# Reshaping a Nanobody Interface, Residue by Residue

The target is the bacterial bifunctional deaminase-reductase C-terminal domain-containing protein from an Actinomycetota bacterium.

Target sequence: MSSADRGPQSARVIANMVISPNGATILGESSMPLSSPADRRRFHEIRSLARAIAIGGSTFRSEPYTDLPVPVYVASRKLPQQPGVNIYDESPSTLVERALREVGSPVLVEGGVEFVKPLLEKEIINRFFLTRSAIQGDAGFVEIDRCLTNYICVTSEIVDEDRFEIWEPREQI

Starting nanobody: QVQLQESGGGLVQAGGSLRLSCAASGSITSNSVAGWYRQAPGKQREFVAISYREYTSYAGSVKGRFTISRDNAKNTVYLQMNSLEPEDTAVYYCNVFDINASYWGQGTQVTVSA

Modelled complex:
């Protein structure tokens, strides 16, 4: 419970994800084109909460994660060590726990799908920000509702055509 | 600060065509997402089309009738609208964004008469 003492309403591990109506999380090798104008503001607000960002190796290679104001942790067995990035051959849960220990909470998980799924399954993510976009993607498909069976949607809001949802573990509401 | 100016709207009969243009006062790069949105009276603004690098995506209601394109040399984004229907009547807005900033135009009216 040590992370719960850092802020009475703060989550220890947070995540964000944008998903298309067809289940895709990517268009053209990036999630950025799926983000509506409203979601882009929400995305930046969520990032501003983070003490560190944790991602998978594939996401690091395909997204611009340089020059961020917080430490970035990457799970990869293939990537060489690089200045300014914390790269480890570790499971998603081990990497997130390392970031929590070394930098503090909250740690923001930004993907990809294969990095996020085990964290949801183990209920390590305390608050999952999900945007259901009207924009169709072409890759990174996930059956997200199956990944959220141990979670409950605590907030749902429609802005323009997007649905912004917050999901939390059922027993930790 | 980048300014966007839409043009090419107007009144057209059902079945007709219009081409909208969105001129940017600054550079639009391949890493920018360019898009069109529309808003009919009393309704929420809705997504129409986006362009990102060589990729495009369209709202279901316009797919096959509308085509987004861009001319980076002219800093201009286009929306070719064919087979227009009265339900396409709306103010059309251009949006361009990247990781740093998002810009909107002031909109251009499209009216499709039966």
């Amino acid at each position: 419970m040590s992370s719960a003492d850092r802020g009475p309403q703060s989550a220890r591990v947070i995540a964000n994800m944008v998903i298309s109506p067809n289940g895709a999380t990517i268009l053209g090798e990036s999630s950025m084109p799926l983000s509506s104008p409203a979601d882009r503001r929400r995305f930046h607000e969520i990032r501003s909460l983070a003490r560190a960002i944790a991602i998978g190796g594939s996401t690091f290679r395909s997204e611009p994660y340089t020059d961020l104001p917080v430490p970035v942790y990457v799970a990869s067995r293939k990537l060489p060590q690089q200045p300014g990035v914390n790269i480890y051959d570790e499971s998603p849960s081990t990497l997130v726990e390392r970031a929590l220990r070394e930098v503090g909470s909250p740690v923001l998980v930004e993907g990809g799908v294969e990095f996020v799924k085990p964290l949801l399954e183990k209920e390590i993510i305390n608050r999952f920000f999900l945007t259901r976009s009207a924009i169709q993607g072409d890759a990174g498909f996930v059956e997200i509702d199956r990944c959220l069976t141990n979670y409950i949607c605590v907030t749902s809001e429609i802005v323009d055509e997007d649905r912004f949802e917050i999901w939390e573990p059922r027993e930790q509401i | 600060q980048v300014q966007l100016q839409e043009s090419g709207g107007g009144l057209v009969q059902a079945g007709g065509s219009l081409r909208l243009s969105c001129a940017a006062s600054g550079s639009i790069t391949s890493n920018s997402v360019a898009g069109w949105y529309r808003q009919a009276p009393g309704k929420q603004r809705e997504f129409v089309a986006i362009s990102y690098r060589e990729y495009t995506s369209y709202a279901g209601s316009v797919k096959g009738r509308f085509t987004i394109s861009r001319d980076n040399a002219k800093n201009t984004v286009y929306l070719q609208m064919n087979s227009l229907e009265p339900e396409d009547t709306a103010v059309y807005y251009c949006n361009v964004f990247d990781i740093n900033a998002s810009y909107w135009g002031q909109g251009t009216q499209v009216t499709v008469s039966a």

Every structure and every change in binding described here was computed by a model; none was measured in a laboratory. Residues are numbered sequentially along each chain, not by an antibody numbering scheme.

## Tyr52 and its neighbors in CDR2

Round 1 combined Tyr52Phe + Phe97Gln in the starting design, which served as the first template. Tyr52, in the binder's second complementarity-determining region (CDR2), lay against Ser30, Met32 and Pro33 of the target. Phe97, in CDR3, covered target Met32 and Arg40. The pair was predicted to be strongly damaging, and the template stayed unchanged. The model could not place the variant reliably, so its new contacts are unknown. One possible reason is that glutamine, polar and not aromatic, was a poor substitute for phenylalanine against Met32, but the pair did not separate the two mutations.

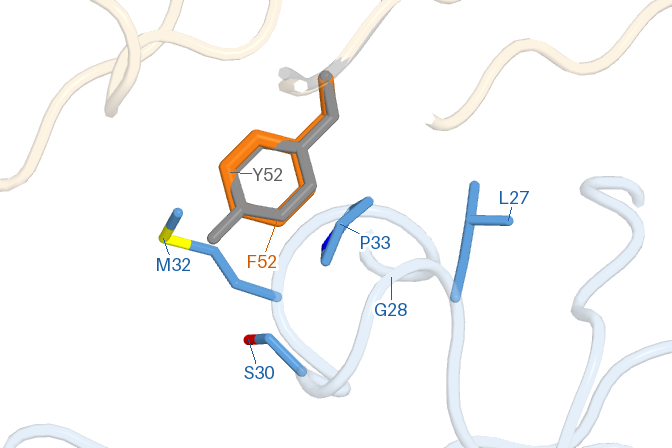
Tyr52Phe laid onto the earlier pose, with the old side chain in gray, the new one in orange and target residues Leu27, Gly28, Ser30, Met32 and Pro33 in blue. In every panel, a dashed line is a polar contact in that particular model; the discussion ignores those that don't recur across predictions.

Round 2 tested Ile50Val + Tyr55Leu, both in CDR2. In the template, Ile50 touched target Pro33 and Ile135, while Tyr55 rested on Leu27 and Gly28. The double mutant was predicted to be tolerated, with affinity about level, and it was not carried forward. Val50 made only light contact with the target, whereas Leu55 still covered Leu27 and Gly28. Leucine is also hydrophobic, which may be why it could stand in for tyrosine there.

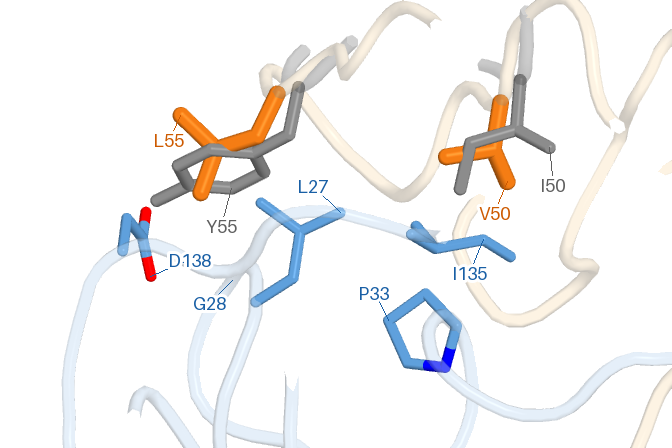
Tyr55Leu and Ile50Val beside target residues Leu27, Gly28, Pro33, Ile135 and Asp138.

Round 3 paired Tyr52Phe + Ile99Leu. Tyr52 had the same three target neighbors as before, and Ile99, in CDR3, only grazed Met32, His44 and Pro64. The result was a predicted binder of about equal strength, so the template was kept. Phe52 preserved the contacts with Ser30, Met32 and Pro33. Leu99 settled on Met32, and its backbone hydrogen-bonded to target His44. Phenylalanine differs from tyrosine only by a hydroxyl, so the ring probably mattered more than that group. This also shifted suspicion for round 1 toward Phe97Gln.

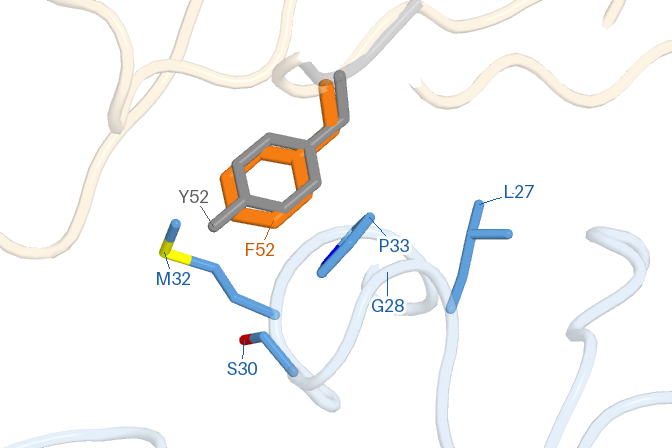
Tyr52Phe beside target residues Leu27, Gly28, Ser30, Met32 and Pro33.

Round 4 made a single change, Tyr52Thr, at the same contact with Ser30, Met32 and Pro33. It was expected to reduce affinity greatly, and the template remained in place. No dependable pose was obtained, but with only one mutation the predicted loss could be assigned to position 52. Threonine is small and has no ring, so it probably could not cover the hydrophobic surface of Met32 and Pro33.

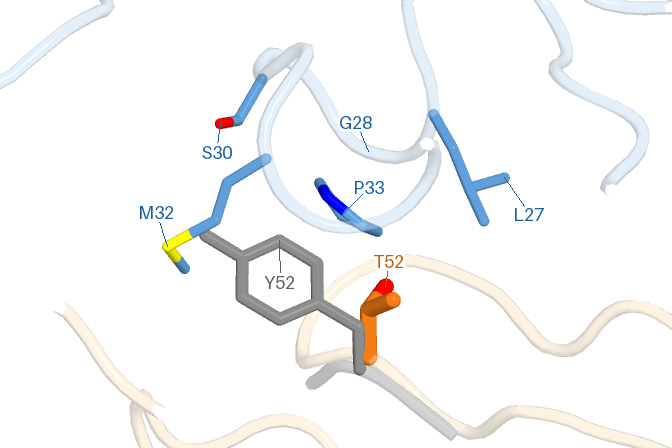
Tyr52Thr laid onto the earlier pose, with target residues Leu27, Gly28, Ser30, Met32 and Pro33.

## CDR3 over Met32 and Arg40

Round 5 introduced Phe97Leu + Ser102Ala. Phe97 lay over target Met32 and Arg40, and Ser102, farther along CDR3, hydrogen-bonded to Arg40. The variant was a far poorer predicted binder and was set aside. Its binding pose was too uncertain to interpret. Leucine is hydrophobic but not aromatic, so loss of the ring may have contributed; loss of the serine hydroxyl could not be excluded.

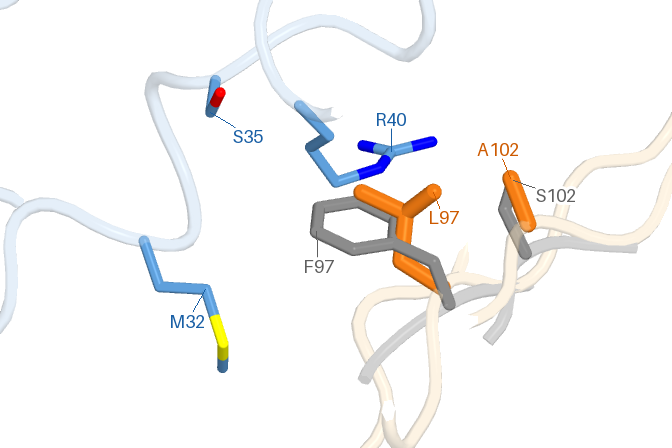
Phe97Leu and Ser102Ala laid onto the earlier pose, with target residues Met32, Ser35 and Arg40.

Round 6 joined Arg53Lys + Ile99Pro. Arg53, in CDR2, made slight contact with target Gly28, and Ile99 lightly touched Met32, His44 and Pro64. Together the mutations were predicted to be advantageous, and the double mutant became the new template. Lys53 had no lasting contact with the target, while Pro99 rested firmly on Met32 and Pro64. Proline is rigid and may have held the loop in a favorable shape, although the round did not isolate its effect from that of Arg53Lys.

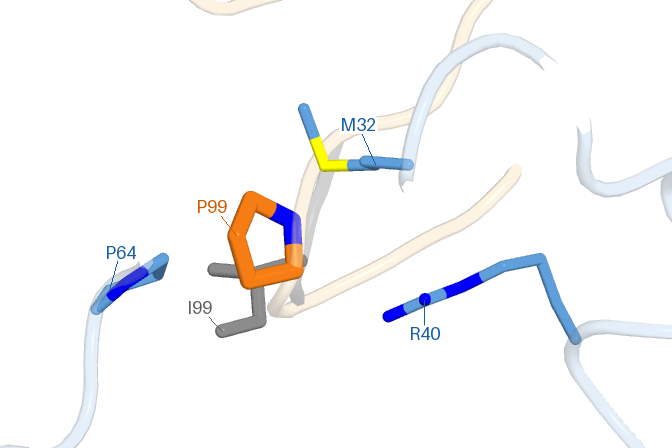
Ile99Pro beside target residues Met32, Arg40 and Pro64.

## Tyr52 and Ser57 in CDR2

Round 7 tried Tyr52Asp + Ser57Phe. Tyr52 still covered Ser30, Met32 and Pro33, and the side chain of Ser57 hydrogen-bonded to the backbone of target Gln136. The combination was predicted to be severely damaging, and the round 6 design was retained. Again the model offered no trustworthy pose. A charged aspartate is poorly suited to the hydrophobic Met32 and Pro33, which may explain part of the drop, but Ser57Phe could also have contributed.

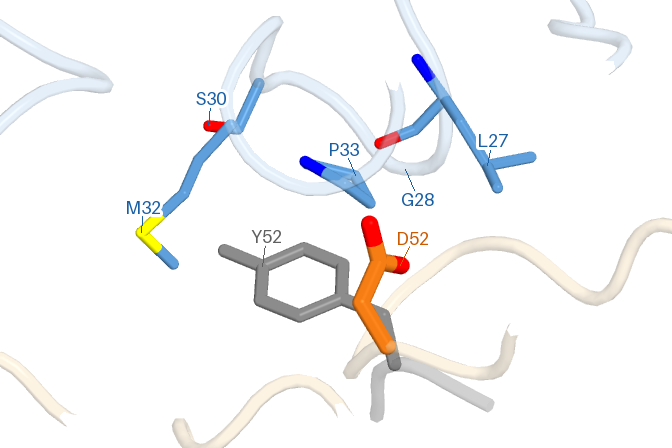
Tyr52Asp laid onto the earlier pose, with target residues Leu27, Gly28, Ser30, Met32 and Pro33.

## Positions 99 and 102 in CDR3

Round 8 combined Pro99Arg + Ser102Ala. Pro99 sat on target Met32 and Pro64; Ser102, in this template, merely brushed Pro37. Predicted affinity was essentially unchanged, and the template was not replaced. Arg99 came near target Arg47, which has the same charge, and Ala102 had no steady contact. Because Ser102 had been doing little in this template, its replacement by alanine probably cost little.

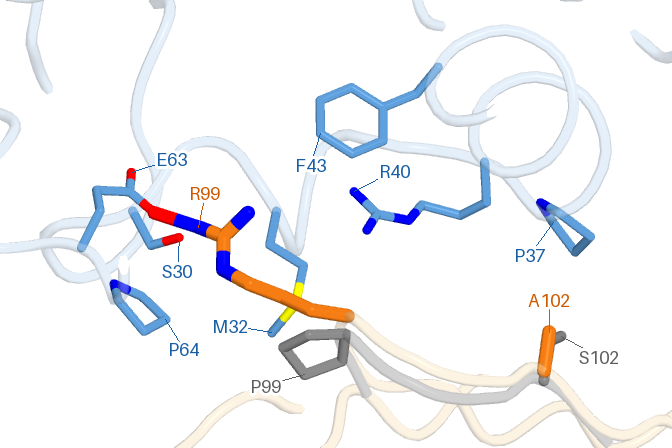
Pro99Arg and Ser102Ala beside target residues Ser30, Met32, Pro37, Arg40, Phe43, Glu63 and Pro64.

Round 9 changed one residue, Ser102Asp, at the same light contact with Pro37. The mutation was expected to enhance affinity, and its product became the template. Asp102 formed a salt bridge with target Arg40, and nearby Asn95 now hydrogen-bonded to the same arginine. The likely reason is simple charge pairing: a negative side chain had been placed within reach of a positive one.

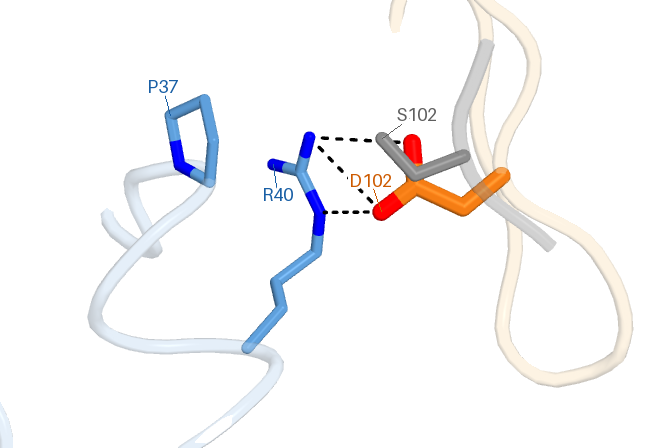
Ser102Asp beside target residues Pro37 and Arg40.

## CDR1 and CDR2 around Leu27 and Pro33

Round 10 made two side chains smaller, Val33Ala + Tyr55Ala. Val33, in CDR1, touched target Met32 and Pro33, and Tyr55 covered Leu27 and Gly28. The double mutant was a better predicted binder and was adopted as the template. Ala33 kept only Pro33, and Ala55 only Leu27. Elsewhere, Ser57 reached Leu27 and the backbone of Pro99 hydrogen-bonded to His44. The smaller side chains may have relieved crowding, but their separate contributions are unknown.

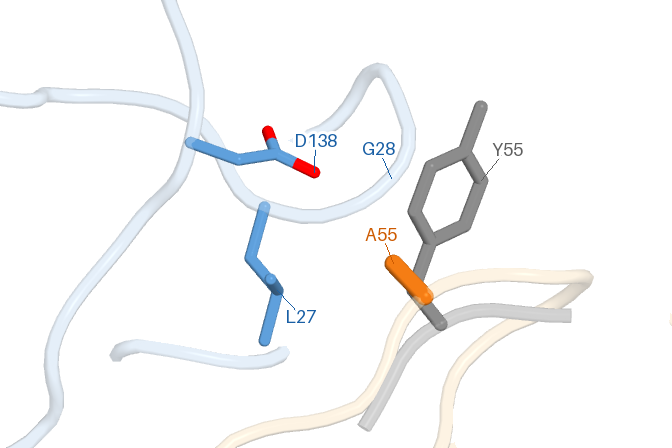
Tyr55Ala beside target residues Leu27, Gly28 and Asp138.

Round 11 paired Ile50Leu + Phe97Met. Ile50 now rested on Pro33 alone, and Phe97 on Met32 and Arg40. This variant was predicted to be a much poorer binder, leaving the template as it was. Leu50 kept its contact, and Met97 even added Pro33 to its neighbors, so the direct contacts do not explain the size of the drop. Asn95 did lose its hydrogen bond to Arg40, and methionine's lack of an aromatic ring may also have mattered.

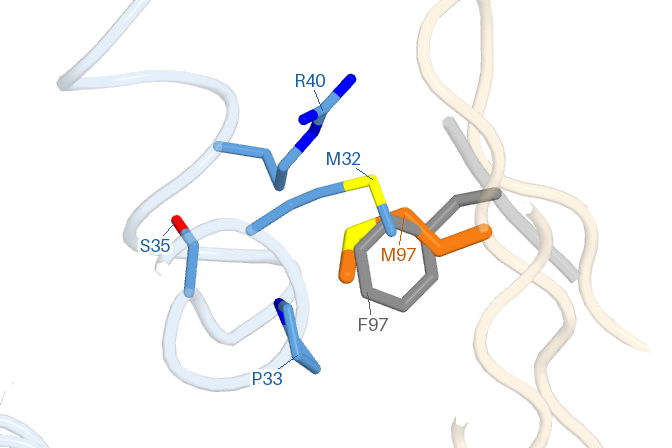
Phe97Met beside target residues Met32, Pro33, Ser35 and Arg40.

Round 12 tested Ala33Trp + Ala55Tyr, the second mutation restoring the starting residue. Ala33 lay against Pro33, and Ala55 against Leu27. The prediction was strongly unfavorable, and neither mutation was kept. The complex could not be modelled with confidence. Since Tyr55 had been present in earlier templates, the bulk of Trp33 is the likelier cause, though this remains an inference.

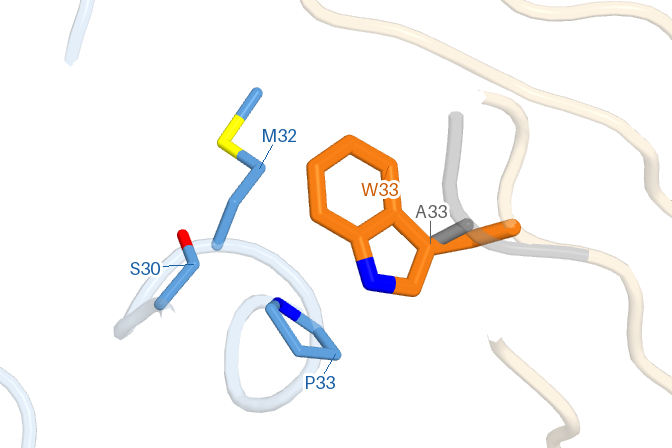
Ala33Trp beside target residues Ser30, Met32 and Pro33.

Round 13 joined Ala33Glu + Ser57Thr. Ala33 touched Pro33; Ser57 rested on Leu27 and its side chain hydrogen-bonded to the backbone of Gln136. A large loss of affinity was predicted, and the template was unchanged. No clear arrangement at the interface emerged. Glutamate is larger than alanine and charged, a doubtful match for Pro33, but the effect of Ser57Thr was not separated.

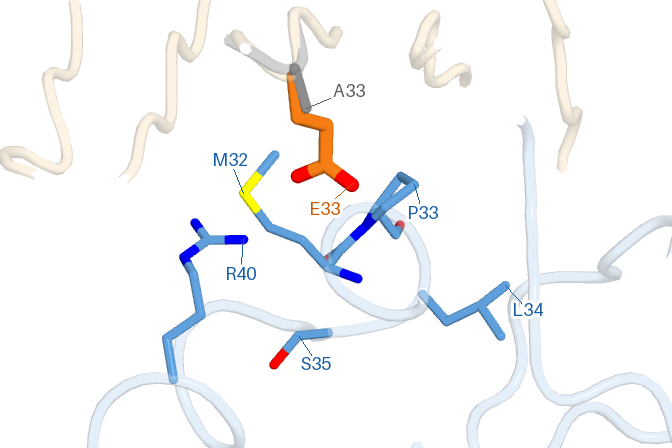
Ala33Glu laid onto the earlier pose, with target residues Met32, Pro33, Leu34, Ser35 and Arg40.

Round 14 placed two arginines in the binder, Ala33Arg + Tyr52Arg. Ala33 contacted Pro33, while Tyr52 spanned Gly28, Ser30, Met32 and Pro33. The variant was predicted to be highly damaging and was not carried forward. Yet Arg33 hydrogen-bonded to the backbone of Pro33 and Ser35, and Arg52 to Ser30 and the backbone of Gly28. Meanwhile Tyr37 lost Pro37, Asn95 lost Arg40 and Pro99 lost Met32. Fitting two long, charged side chains may have disturbed these other contacts.

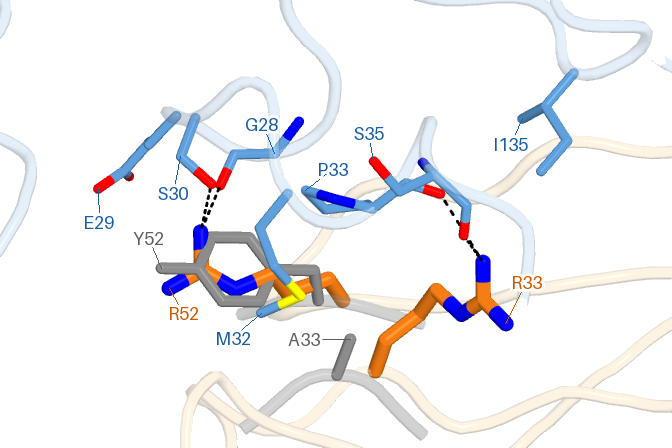
Tyr52Arg and Ala33Arg beside target residues Gly28, Glu29, Ser30, Met32, Pro33, Ser35 and Ile135.

## Asp102 and the CDR1 loop

Round 15 combined Ser32Thr + Asp102Gly. Ser32, in CDR1, had slight contact with Met32, and Asp102 held its salt bridge to Arg40. The pair was predicted to be damaging, and the template stood. Neither new residue had a steady contact with the target. Glycine has no charged side chain, so loss of the salt bridge is the probable reason, with some doubt left by Ser32Thr.

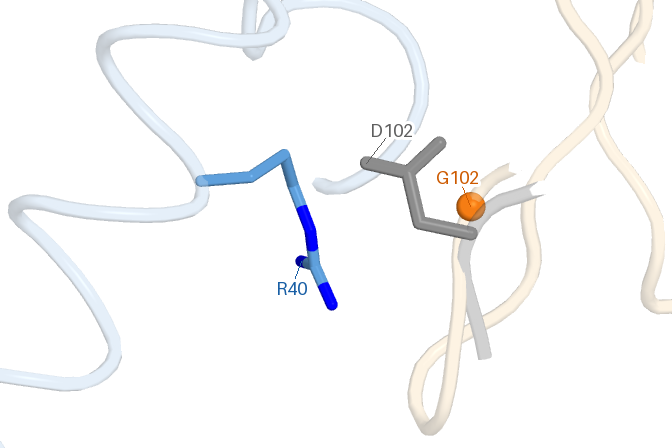
Asp102Gly beside target residue Arg40.

Round 16 tried Ala33Met + Asp102Glu, again at the contacts with Pro33 and Arg40. It was a far poorer predicted binder, and the template was retained. Met33 reached Met32, Pro33 and Arg40, and Glu102 kept the salt bridge while also touching Pro37. These added contacts do not account for the loss. The greater size of both side chains may have strained the fit, but neither effect was isolated.

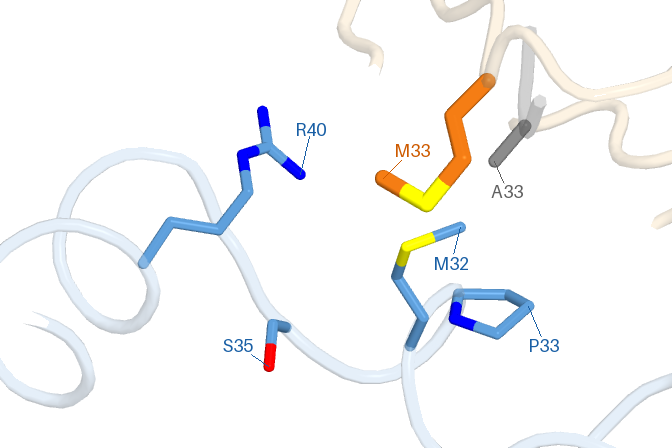
Ala33Met beside target residues Met32, Pro33, Ser35 and Arg40.

The best design overall was therefore the template from round 10, carrying Arg53Lys, Ile99Pro, Ser102Asp, Val33Ala and Tyr55Ala. It was predicted to bind far better than the starting nanobody.

Final nanobody: QVQLQESGGGLVQAGGSLRLSCAASGSITSNSAAGWYRQAPGKQREFVAISYKEATSYAGSVKGRFTISRDNAKNTVYLQMNSLEPEDTAVYYCNVFDPNADYWGQGTQVTVSA

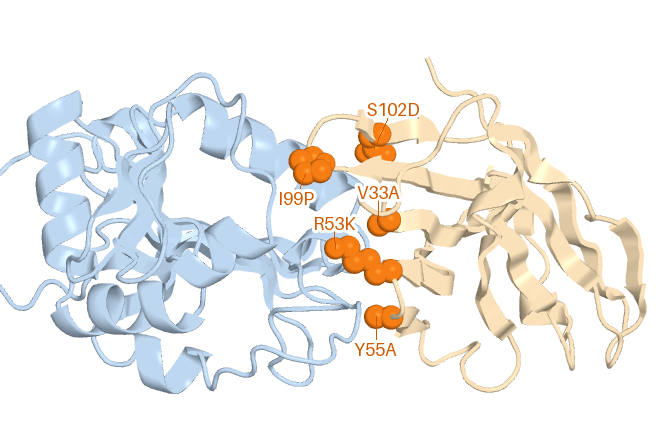
The whole final complex, with the target in pale blue, the binder in pale orange and the side chains that differ from the start as orange spheres.

## What this target wants from a binder

The predictions favor an aromatic residue at position 52, against Ser30, Met32 and Pro33. Phenylalanine was tolerated in one pair, threonine alone was strongly damaging, and aspartate and arginine appeared only in damaging pairs. Phenylalanine also looks best at position 97, over Met32 and Arg40: glutamine, leucine and methionine all fared badly, though always beside another mutation.

Arg40 favors a negative partner. Aspartate at position 102 is the clearest gain, because it was tested alone. Glycine there accompanied a loss, and glutamate did too despite keeping the salt bridge, so charge alone may not be enough.

Position 33, facing Pro33, seems to want a small side chain; tryptophan, glutamate, arginine and methionine all came with large predicted losses. Alanine suited position 55 in the best design, while leucine was tolerated there earlier. Proline at position 99 accompanied a gain, but leucine and arginine were tolerated, so this site appears more permissive. Serine at position 57 is the cautious choice, since both pairs that replaced it were damaging.

Tyr37 and Trp104 against Pro37, and the backbone of Phe47 bonded to Glu161, complete the modelled interface. They were never mutated, so their importance remains untested.